How does an antibody grip a surface where charged and oily side chains sit side by side? The site on this CRM domain-containing protein from Fusobacteriota mixes glutamates and lysines with leucines and a phenylalanine. Covering nonpolar groups is generally favourable, but any charge stripped of water along the way needs a new partner.

Target sequence: MKLNSKQRDFLRKEAHDLDPIVRIGKDGMSHNLVESFLQAIESRELIKVKILQNSEVDKKEVAFELAEKTGSELVGIIGKTLIFYKENKDNPVVSEVLKKI

Starting antibody Fv: VH: EVQLVQSGAEVKKPGASVKVSCKASGYTFTNDSMHWVRQAPGQGLEWIGGILPTFGVAKYRQKFQGRVTMTADTSTSTVYMELSSLRSEDTAVYYCARRNGPNFLPPTETGFAVWGQGTLVTVSS VL: DVQVTQSPSSLSASVGDRVTITCRSSQSLKDFKGRNWLSWYLHKPGKAPQLLIYEASNRASGVPDRFSGSGSGTDFTLTISSLQPEDFATYYCMQNYAPNKTFGQGTKVEIK

A model of the two together, with the target as the first chain:
């Protein structure tokens, strides 16, 4: 699903009160991180990823890599928090409302 | 249909910089990643890096880190690759390519499905 | 970096021949969902590369069925069941599993 600007604004607004479920620490990008990301986003469709203070990763590189690796869409970067969306047609959460925008 | 059209050939001297453009048409310029690949004479294909145009986030192959910058102008659906401190071994054809990610349904052709026509950059003294 | 190595570096073949090209990765390209992040490209001088196979075994749109891909983990094969005149080109595998994408060195398929 390709997102327009109104849909992206809606997703960023919906993400405002979410807690980061996925955290990137000292180990950076790993197989386990990608797996945790996919598990989280598949049940929720919209998640935040927090880059912890002890991480040496570049947030823009990580955002690129996660989007590439998971097929999710980057919808926001706020400080060290990344916001991703991925539609799950089998278990929609936000995607039903999003399609009406 | 989706097309990627690159800027024309360039001749540069060692130590200069070159900026190659890649304009997308036939689709809405979105959060799809755009990549740059080069081929030097007699050599194979070499990935340089990629960019997510909407946020300007990029990743570069380590050997180009510090010499390459990728940017995007979403209002013109154009991505750019700038390579600085040019050397003769940077002589190559530079391609842009769009990567389809696994987020397209049904089965998405992951990999580089759409390529620009290529831009020859010649670095000579 | 993940290394991918093709074999052979070149081969000579006639129209109608069956051609097999292999690609070996220094580490597994299989993700936790069982997808193998390897793609195959055809490249002719003066033209852009063309995607043939993605995720090891899936033909890209518009690619003839004489092209097939197989393999998993570290060992992958591109097969051309009956070589056509337009198939004389250089073929590349690419791993898209690691953050840095890497191409094999290429396999040149020449007319015999």
């Amino acid at each position: 699903m390709k997102l327009n600007s109104k849909q992206r604004d809606f997703l960023r607004k919906e993400a405002h009160d979410l807690d980061p479920i996925v955290r990137i620490g000292k180990d950076g990008m790993s197989h386990n991180l990608v797996e945790s990301f996919l598990q989280a986003i598949e049940s929720r469709e919209l998640i935040k990823v927090k880059i912890l203070q002890n991480s040496e990763v570049d947030k823009k590189e990580v955002a690129f890599e996660l989007a590439e690796k998971t097929g999710s869409e980057l919808v926001g970067i706020i400080g060290k928090t990344l916001i991703f969306y991925k539609e799950n047609k089998d278990n929609p959460v936000v995607s039903e409302v999003l399609k009406k925008i | 249909e989706v097309q990627l059209v690159q800027s024309g050939a360039e001749v540069k001297k060692p130590g200069a910089s070159v900026k190659v453009s890649c304009k997308a048409s036939g689709y809405t310029f979105t959060n799809d990643s755009m990549h740059w690949v080069r081929q030097a004479p007699g050599q194979g294909l070499e990935w340089i890096g990629g960019i997510l145009p909407t946020f300007g986030v990029a990743k570069y192959r380590q050997k180009f880190q510090g010499r390459v910058t990728m940017t995007a102008d979403t209002s013109t659906s154009t991505v750019y690759m700038e390579l600085s401190s040019l050397r003769s071994e940077d002589t190559a054809v530079y391609y842009c390519a769009r990567r389809n990610g696994p987020n397209f349904l049904p089965p998405t052709e992951t990999g580089f499905a759409v390529w620009g026509q290529g831009t020859l950059v010649t670095v000579s003294s | 970096d993940v290394q991918v190595t093709q074999s052979p570096s070149s081969l000579s073949a006639s129209v109608g021949d069956r051609v097999t090209i292999t690609c070996r990765s220094s580490q597994s390209l299989k993700d936790f969902k069982g997808r193998n992040w390897l793609s195959w490209y055809l490249h002719k001088p003066g033209k852009a590369p063309q995607l043939l196979i993605y995720e090891a075994s899936n033909r890209a749109s518009g690619v003839p069925d004489r092209f097939s891909g197989s393999g998993s983990g570290t060992d992958f094969t591109l097969t051309i069941s009956s070589l056509q005149p337009e198939d004389f080109a250089t073929y590349y595998c690419m791993q898209n599993y690691a953050p840095n994408k890497t191409f094999g060195q290429g396999t040149k398929v020449e007319i015999k």

The structures here are modelled, so every effect on binding is a prediction rather than a measurement. H: and L: mark the antibody's heavy and light chains, each numbered sequentially, and residues without a prefix belong to the target. Each design is built on and compared with the baseline, the best design so far.

Q: In the heavy chain's binding loops, H:Ser33 hydrogen-bonds to Glu68 and H:Leu52 rests against Phe64. Is H:S33H/H:L52F a favourable change?

A: No, it is predicted to be strongly unfavourable. No reliable bound arrangement emerges, so there are no new contacts to read. The two rings may crowd this part of the interface.

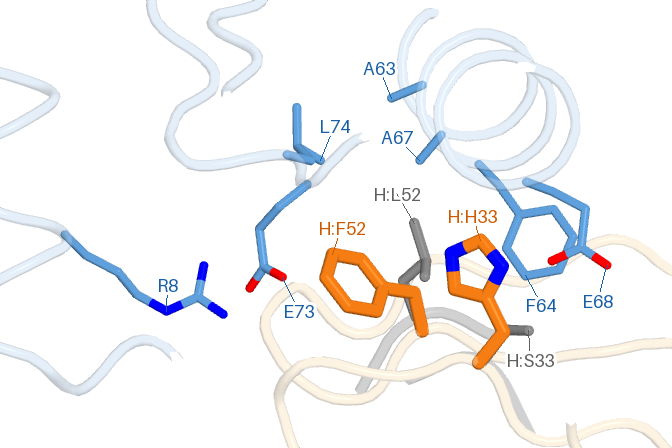
H:S33H/H:L52F near Phe64 and Glu68, with old side chains in gray, new ones in orange and target residues in blue. Dashes in these pictures mark polar contacts in a single prediction; only those that persist from model to model count as bonds in the text.

Q: H:Thr30 grazes Lys2 and Arg8, while L:Lys33 forms a salt bridge with Glu42. What happens to affinity with H:T30S/L:K33R?

A: Predicted affinity rises, and both substitutions enter the baseline. H:Ser30 settles against Lys2, and L:Arg33 keeps the salt bridge while reaching Leu38. Arginine's broad, flat tip may suit an acid with a nonpolar neighbour, though either substitution could be responsible.

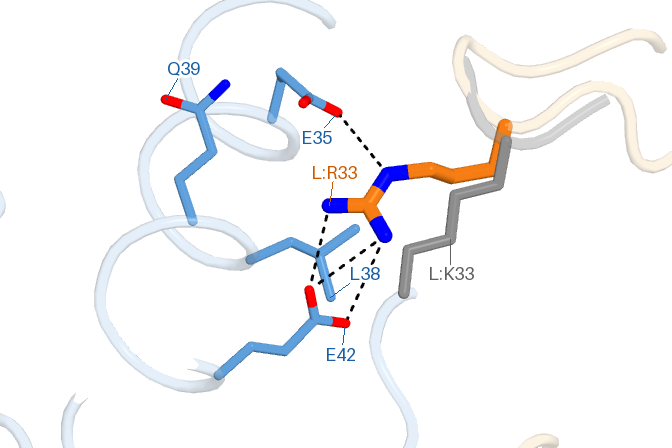
L:K33R beside Glu35, Leu38 and Glu42.

Q: In CDR-H2, H:Gly50 brushes Phe64, and H:Leu52 contacts Phe64 and Ala67. Is H:G50K/H:L52I tolerated without loss of affinity?

A: No, much of the predicted affinity is lost, and the modelled complex becomes uncertain. A long, charged lysine may not fit where glycine sat, and isoleucine branches closer to the backbone than leucine does.

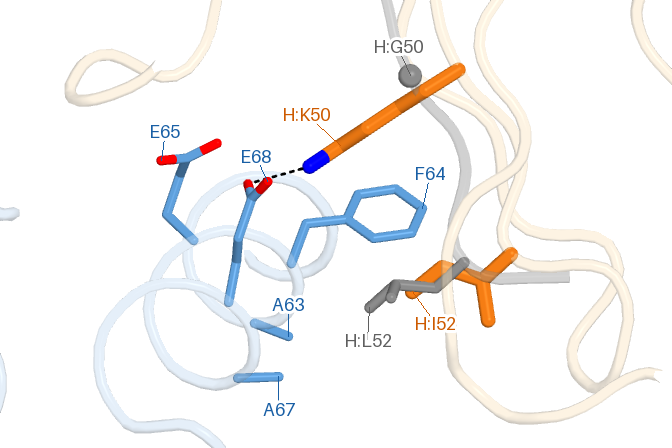
H:G50K/H:L52I with Phe64, Ala67 and Glu68.

Q: H:Phe55 lies along the strand from Leu74 to Ile77. H:Arg99 leans on Glu68, pairing with its charge and hydrogen-bonding to its backbone. What's the call on H:F55M/H:R99K: keep, cut or indifferent?

A: Keep; computed binding improves greatly, making this the baseline. H:Met55 covers Leu74 through Gly76, and H:Leu52 and H:Val57 now reach Leu74 too. H:Lys99 retains the salt bridge, although Glu68 loses hydrogen bonds. Flexible methionine may let CDR-H2 settle onto the strand, but its effect cannot be separated from the lysine's.

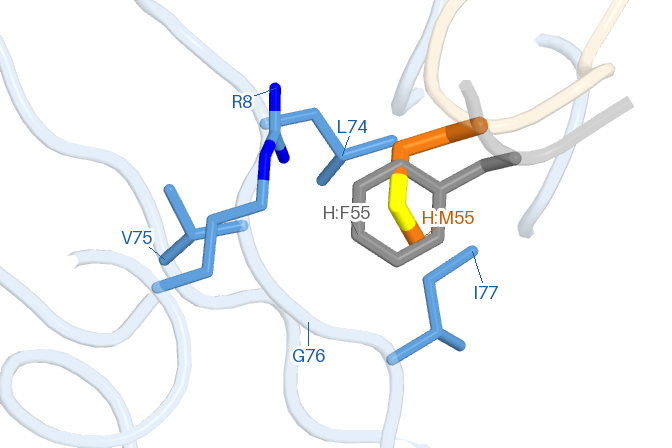
H:F55M along Leu74, Val75, Gly76 and Ile77.

Q: H:Ala58 skims Lys60, Glu61 and Phe64, and L:Pro99 in CDR-L3 sits against Glu65. After H:A58T/L:P99L, how well does the antibody bind?

A: Less well, by prediction. H:Thr58 stays peripheral and L:Leu99 adds Met29, but H:Leu52 leaves Ala67 and Leu74, and H:Pro102 loses its backbone hydrogen bond to Lys86. Removing proline's rigidity may shift how the antibody sits.

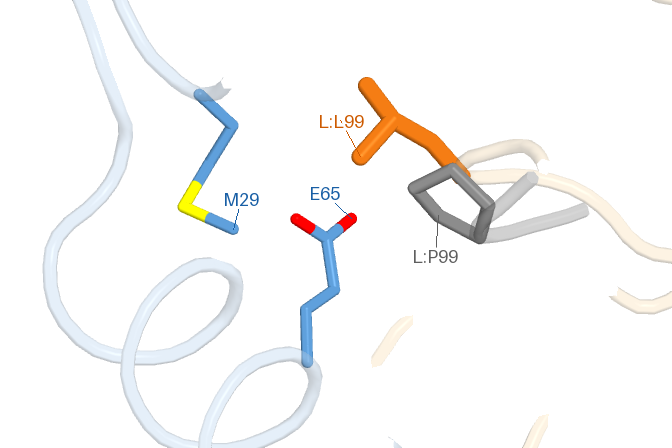
L:P99L beside Met29 and Glu65.

Q: H:Asn31 makes backbone-mediated hydrogen bonds with Gly71 and Glu73, and the backbone of L:Asn96 bonds to Lys69. Does H:N31Y/L:N96L favour binding?

A: No, it is highly unfavourable in the model. H:Tyr31 still touches Glu73, but those hydrogen bonds vanish, as does the salt bridge from H:Lys59 to Glu65. The larger, greasier replacements probably disturb a close polar fit.

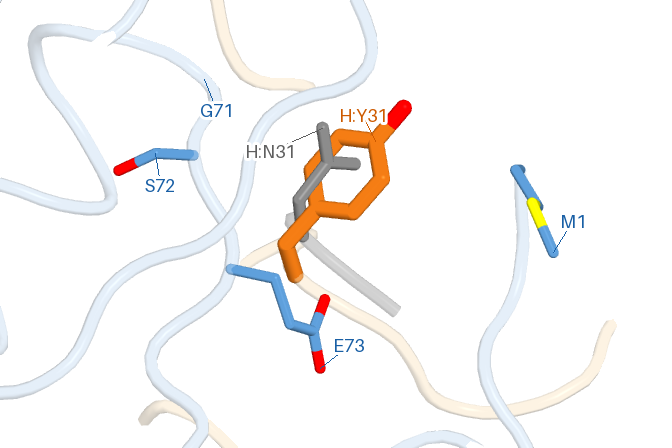
H:N31Y near Gly71, Ser72 and Glu73.

Q: H:Gly50 has only glancing contact with Phe64, as does H:Asn103 with Lys86. Where does affinity go with H:G50A/H:N103L?

A: It is predicted to fall steeply, with no dependable docking to inspect. Both designs replacing H:Gly50 have ended this way, suggesting little room for even a methyl group, though each carried another substitution.

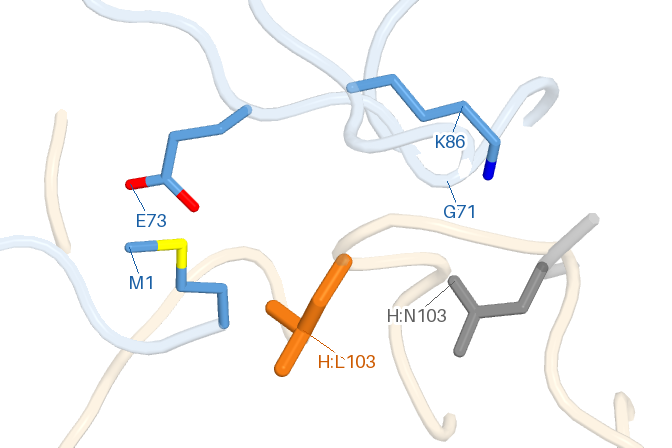
H:N103L laid onto the baseline's pose, near Gly71, Glu73 and Lys86.

Q: H:Ser33 now touches Phe64, while H:Leu52 nestles among Phe64, Ala67 and Leu74. Can the interface tolerate H:S33Y/H:L52F?

A: No, computed affinity drops. H:Tyr33 spans Phe64, Ala67 and Glu68 and bonds to the Ser72 backbone. However, H:Phe52 trades Ala67 and Leu74 for Glu73, and H:Asn31 loses its bonds to Gly71 and Glu73. The rings seem to gain contacts at a neighbour's expense.

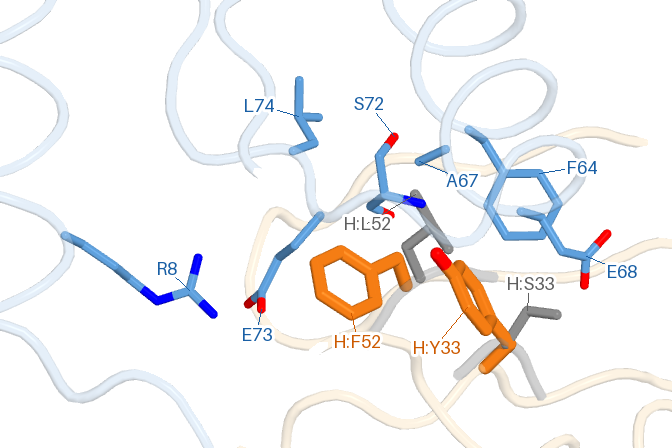
H:S33Y/H:L52F among Phe64, Glu68, Ser72 and Glu73.

Q: H:Ser30 lightly touches Met1 and Glu73. L:Arg33 lies against Leu38 and now pairs with both Glu35 and Glu42. Is H:S30T/L:R33N one to keep, cut or shrug at?

A: Cut; modelled binding worsens sharply. H:Thr30 remains marginal, L:Asn33 makes no lasting contact, and H:Lys59 lets go of Glu65. Short, neutral asparagine probably cannot stand in for a long cation between two acids.

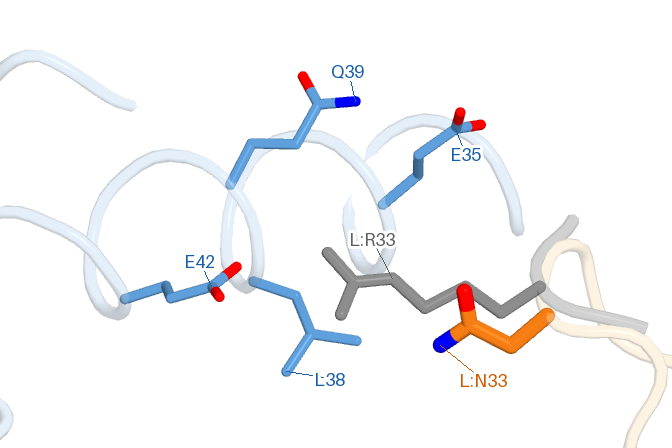
L:R33N facing Glu35, Leu38 and Glu42.

Q: H:Ser33 contacts Phe64, and L:Phe32 in CDR-L1 covers His31, Asn32 and Glu35. How well does the antibody bind after H:S33T/L:F32V?

A: Better, the prediction says, and this becomes the baseline. H:Thr33 touches both Phe64 and Glu68. L:Val32 keeps only Glu35, while L:Trp37 gains His31 and Lys69. Threonine's methyl may fill a small gap, or the smaller valine may let the tryptophan approach.

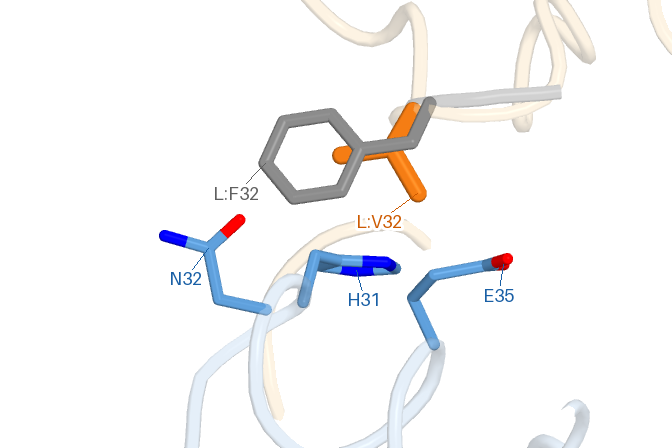
L:F32V beside His31, Asn32 and Glu35.

Q: H:Asn31 now bonds to the Ser72 backbone and touches Glu73, while H:Thr33 meets Phe64 and Glu68. Would H:N31R/H:T33S be favourable?

A: No, the expected loss is large. H:Arg31 spreads from Gly71 to Glu73, bonding to the Gly71 backbone, and H:Ser33 hydrogen-bonds to Glu68. These reasonable-looking contacts do not explain the drop.

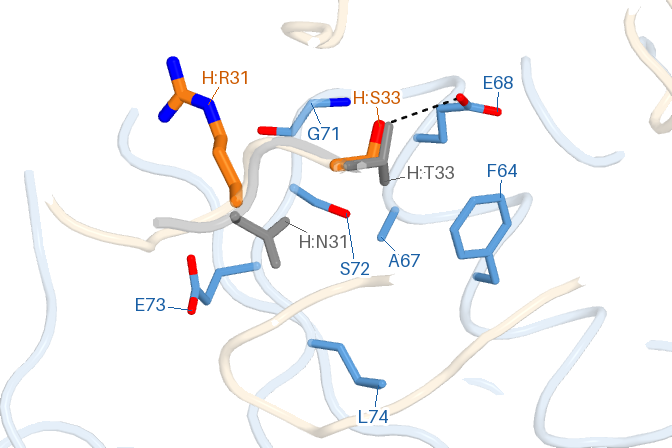
H:N31R/H:T33S with Phe64, Glu68, Gly71 and Glu73.

Q: H:Asn31 engages Ser72 and Glu73, and L:Lys101 pairs with Glu68 while sitting near the like-charged Lys69. What does H:N31R/L:K101Y do to affinity?

A: Predicted affinity falls. H:Arg31 shifts to Gly71 and Ser72. L:Tyr101 hydrogen-bonds to Glu68, but L:Asn96 stops doing so. Giving up the salt bridge may cost more than relieving the repulsion saves.

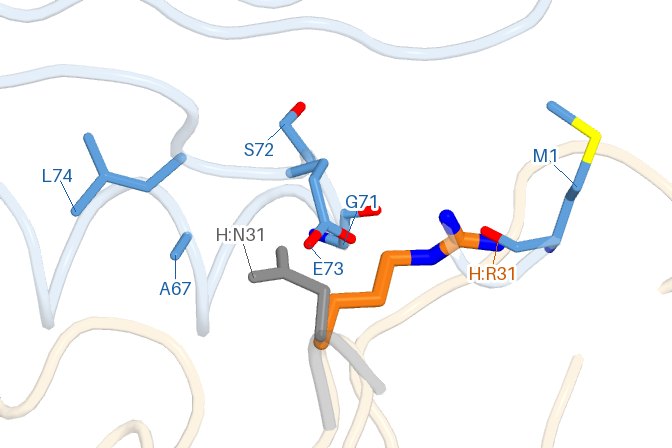
H:N31R near Gly71, Ser72 and Glu73.

Q: H:Thr33 rests on Phe64 and Glu68, whereas H:Leu105 in CDR-H3 hardly reaches Lys89 and Asp90. Is H:T33S/H:L105D tolerated?

A: Yes, with computed affinity about unchanged. H:Ser33 keeps Phe64, which H:His35 and H:Leu52 now also touch. H:Asp105 sits near Asp90, where water may soften the repulsion. Serine at this heavy-chain position appears acceptable in some combinations.

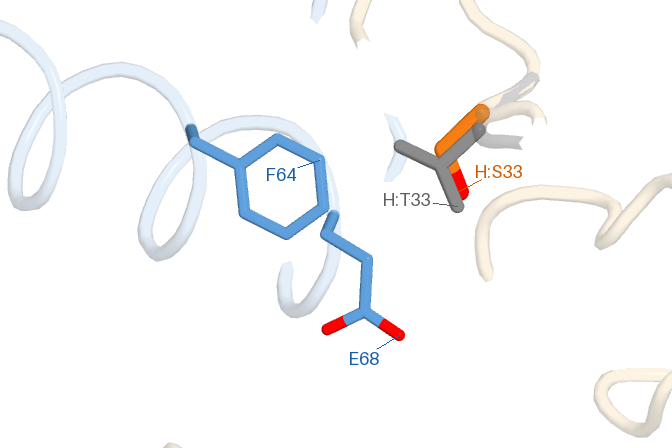
H:T33S beside Phe64 and Glu68.

Q: H:Ile51 just brushes Phe64, and L:Val32 contacts Glu35. Keep, cut or indifferent on H:I51D/L:V32Y?

A: Cut; predicted binding is much weaker. H:Asp51 still scarcely meets the target. L:Tyr32 adds His31 and a hydrogen bond to Asn32, but L:Trp37 loses His31. The ring may displace the tryptophan, or aspartate may unsettle the antibody's own packing beneath CDR-H2.

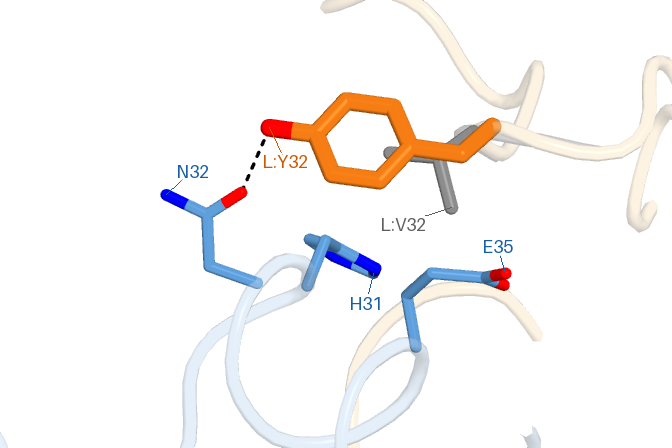
L:V32Y with His31, Asn32 and Glu35.

Q: H:Asn31 contacts Ser72 and Glu73, and H:Phe104 lies against Glu42, Lys86 and Asn88. How does binding compare after H:N31R/H:F104K?

A: It is expected to be about the same, so the baseline stands. H:Arg31 bonds to the Gly71 backbone, and H:Lys104 swaps the ring's packing for a salt bridge with Asp90, perhaps an even trade. The varied results with H:Arg31 suggest that its partner substitution matters.

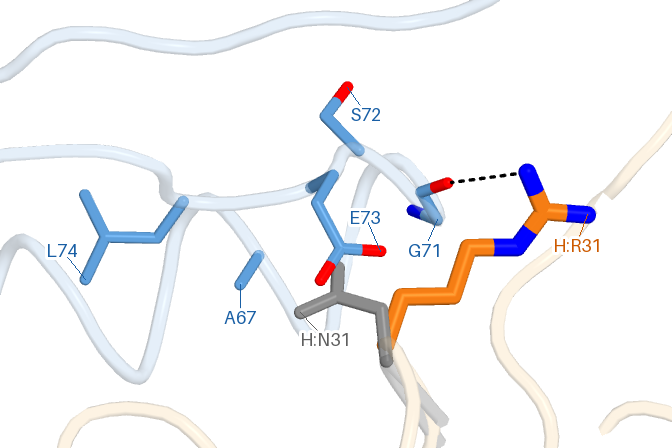
H:N31R alongside Gly71, Ser72 and Glu73.

Q: H:Met55 touches Leu74 and Gly76, and L:Asn96 hydrogen-bonds to Glu68 and, through its backbone, Lys69. Is H:M55F/L:N96L a helpful change?

A: No, it is modelled as very unfavourable. H:Phe55 covers more of the strand, but H:Val57 loses Ala63 and Leu74, and L:Leu96 has no stable contact. Both designs containing L:N96L fare badly, which implicates the lost polar bonds without isolating them.

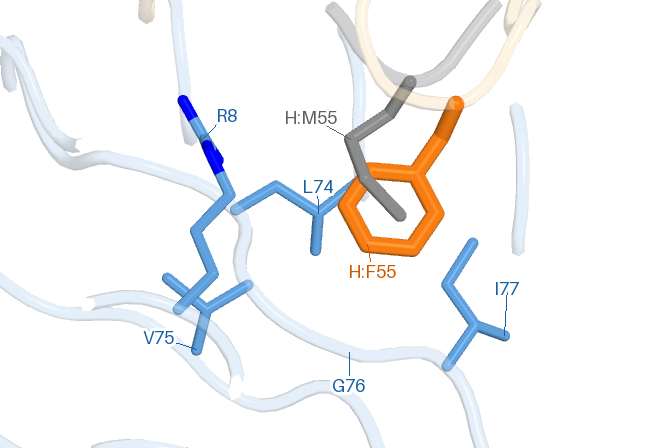
H:M55F along the strand from Leu74 to Ile77.

Q: L:Arg33 bridges Glu35 and Glu42 over Leu38, while L:Tyr97 rests on His31 and bonds to it through its own backbone. How does affinity respond to L:R33F/L:Y97F?

A: Computed affinity falls a long way. L:Phe33 keeps Leu38 and L:Phe97 keeps His31, but the salt bridges and that hydrogen bond disappear. Nonpolar contact alone seems insufficient on this acidic helix.

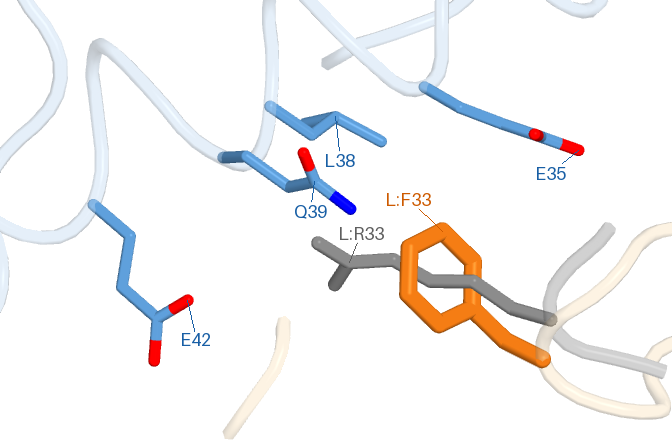
L:R33F facing Glu35, Leu38 and Glu42.

Q: H:Val57 sits among Lys60, Ala63, Phe64 and Leu74, and H:Gly101 skirts Glu68 and Gly71. Does affinity survive H:V57E/H:G101I?

A: No, a large loss is predicted. H:Glu57 touches Lys60 and Ile77 without forming a salt bridge. H:Ile101 meets Gly71, but neighbouring H:Pro102 loses Lys69 and Thr70. Charge in a mostly nonpolar niche and bulk in CDR-H3 are both plausible causes.

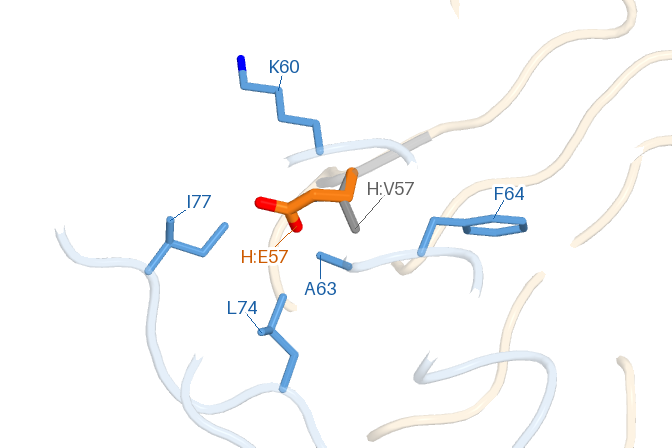
H:V57E among Lys60, Ala63, Phe64 and Leu74.

The best design overall carries H:T30S/H:S33T/H:F55M/H:R99K/L:F32V/L:K33R. Its interface is confidently modelled, and it is predicted to bind far better than the starting antibody.

Final sequence: VH: EVQLVQSGAEVKKPGASVKVSCKASGYTFSNDTMHWVRQAPGQGLEWIGGILPTMGVAKYRQKFQGRVTMTADTSTSTVYMELSSLRSEDTAVYYCARKNGPNFLPPTETGFAVWGQGTLVTVSS VL: DVQVTQSPSSLSASVGDRVTITCRSSQSLKDVRGRNWLSWYLHKPGKAPQLLIYEASNRASGVPDRFSGSGSGTDFTLTISSLQPEDFATYYCMQNYAPNKTFGQGTKVEIK

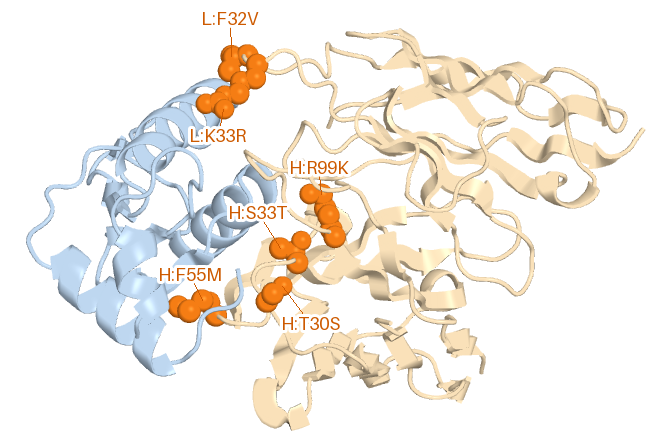
The final complex, with the target in pale blue, the antibody in pale orange and side chains that differ from the start as orange spheres.

What does this target want? The predictions favour long, positive side chains facing its glutamates: L:Arg33 between Glu35 and Glu42, and H:Lys99 and L:Lys101 at Glu68. They also favour compact hydrogen-bonding residues, with L:Asn96 at Glu68 and Lys69, and H:Asn31 at the Ser72 backbone.

Around Phe64 and the Leu74 strand, they favour modest or flexible packing from H:Thr33, H:Leu52, H:Met55 and H:Val57. Near His31, a small L:Val32 accompanies close contact by L:Trp37. Because the substitutions came in pairs, each single-position preference remains an inference.

The predictions argue against paired rings replacing H:Thr33 and H:Leu52, acids replacing H:Ile51 or H:Val57, and neutral replacements for L:Arg33 or L:Lys101. They also favour leaving H:Gly50, H:Gly101 and L:Pro99 alone, probably because these shape the loops. Be wary of bulk that wins a new contact while pulling its neighbours away from theirs.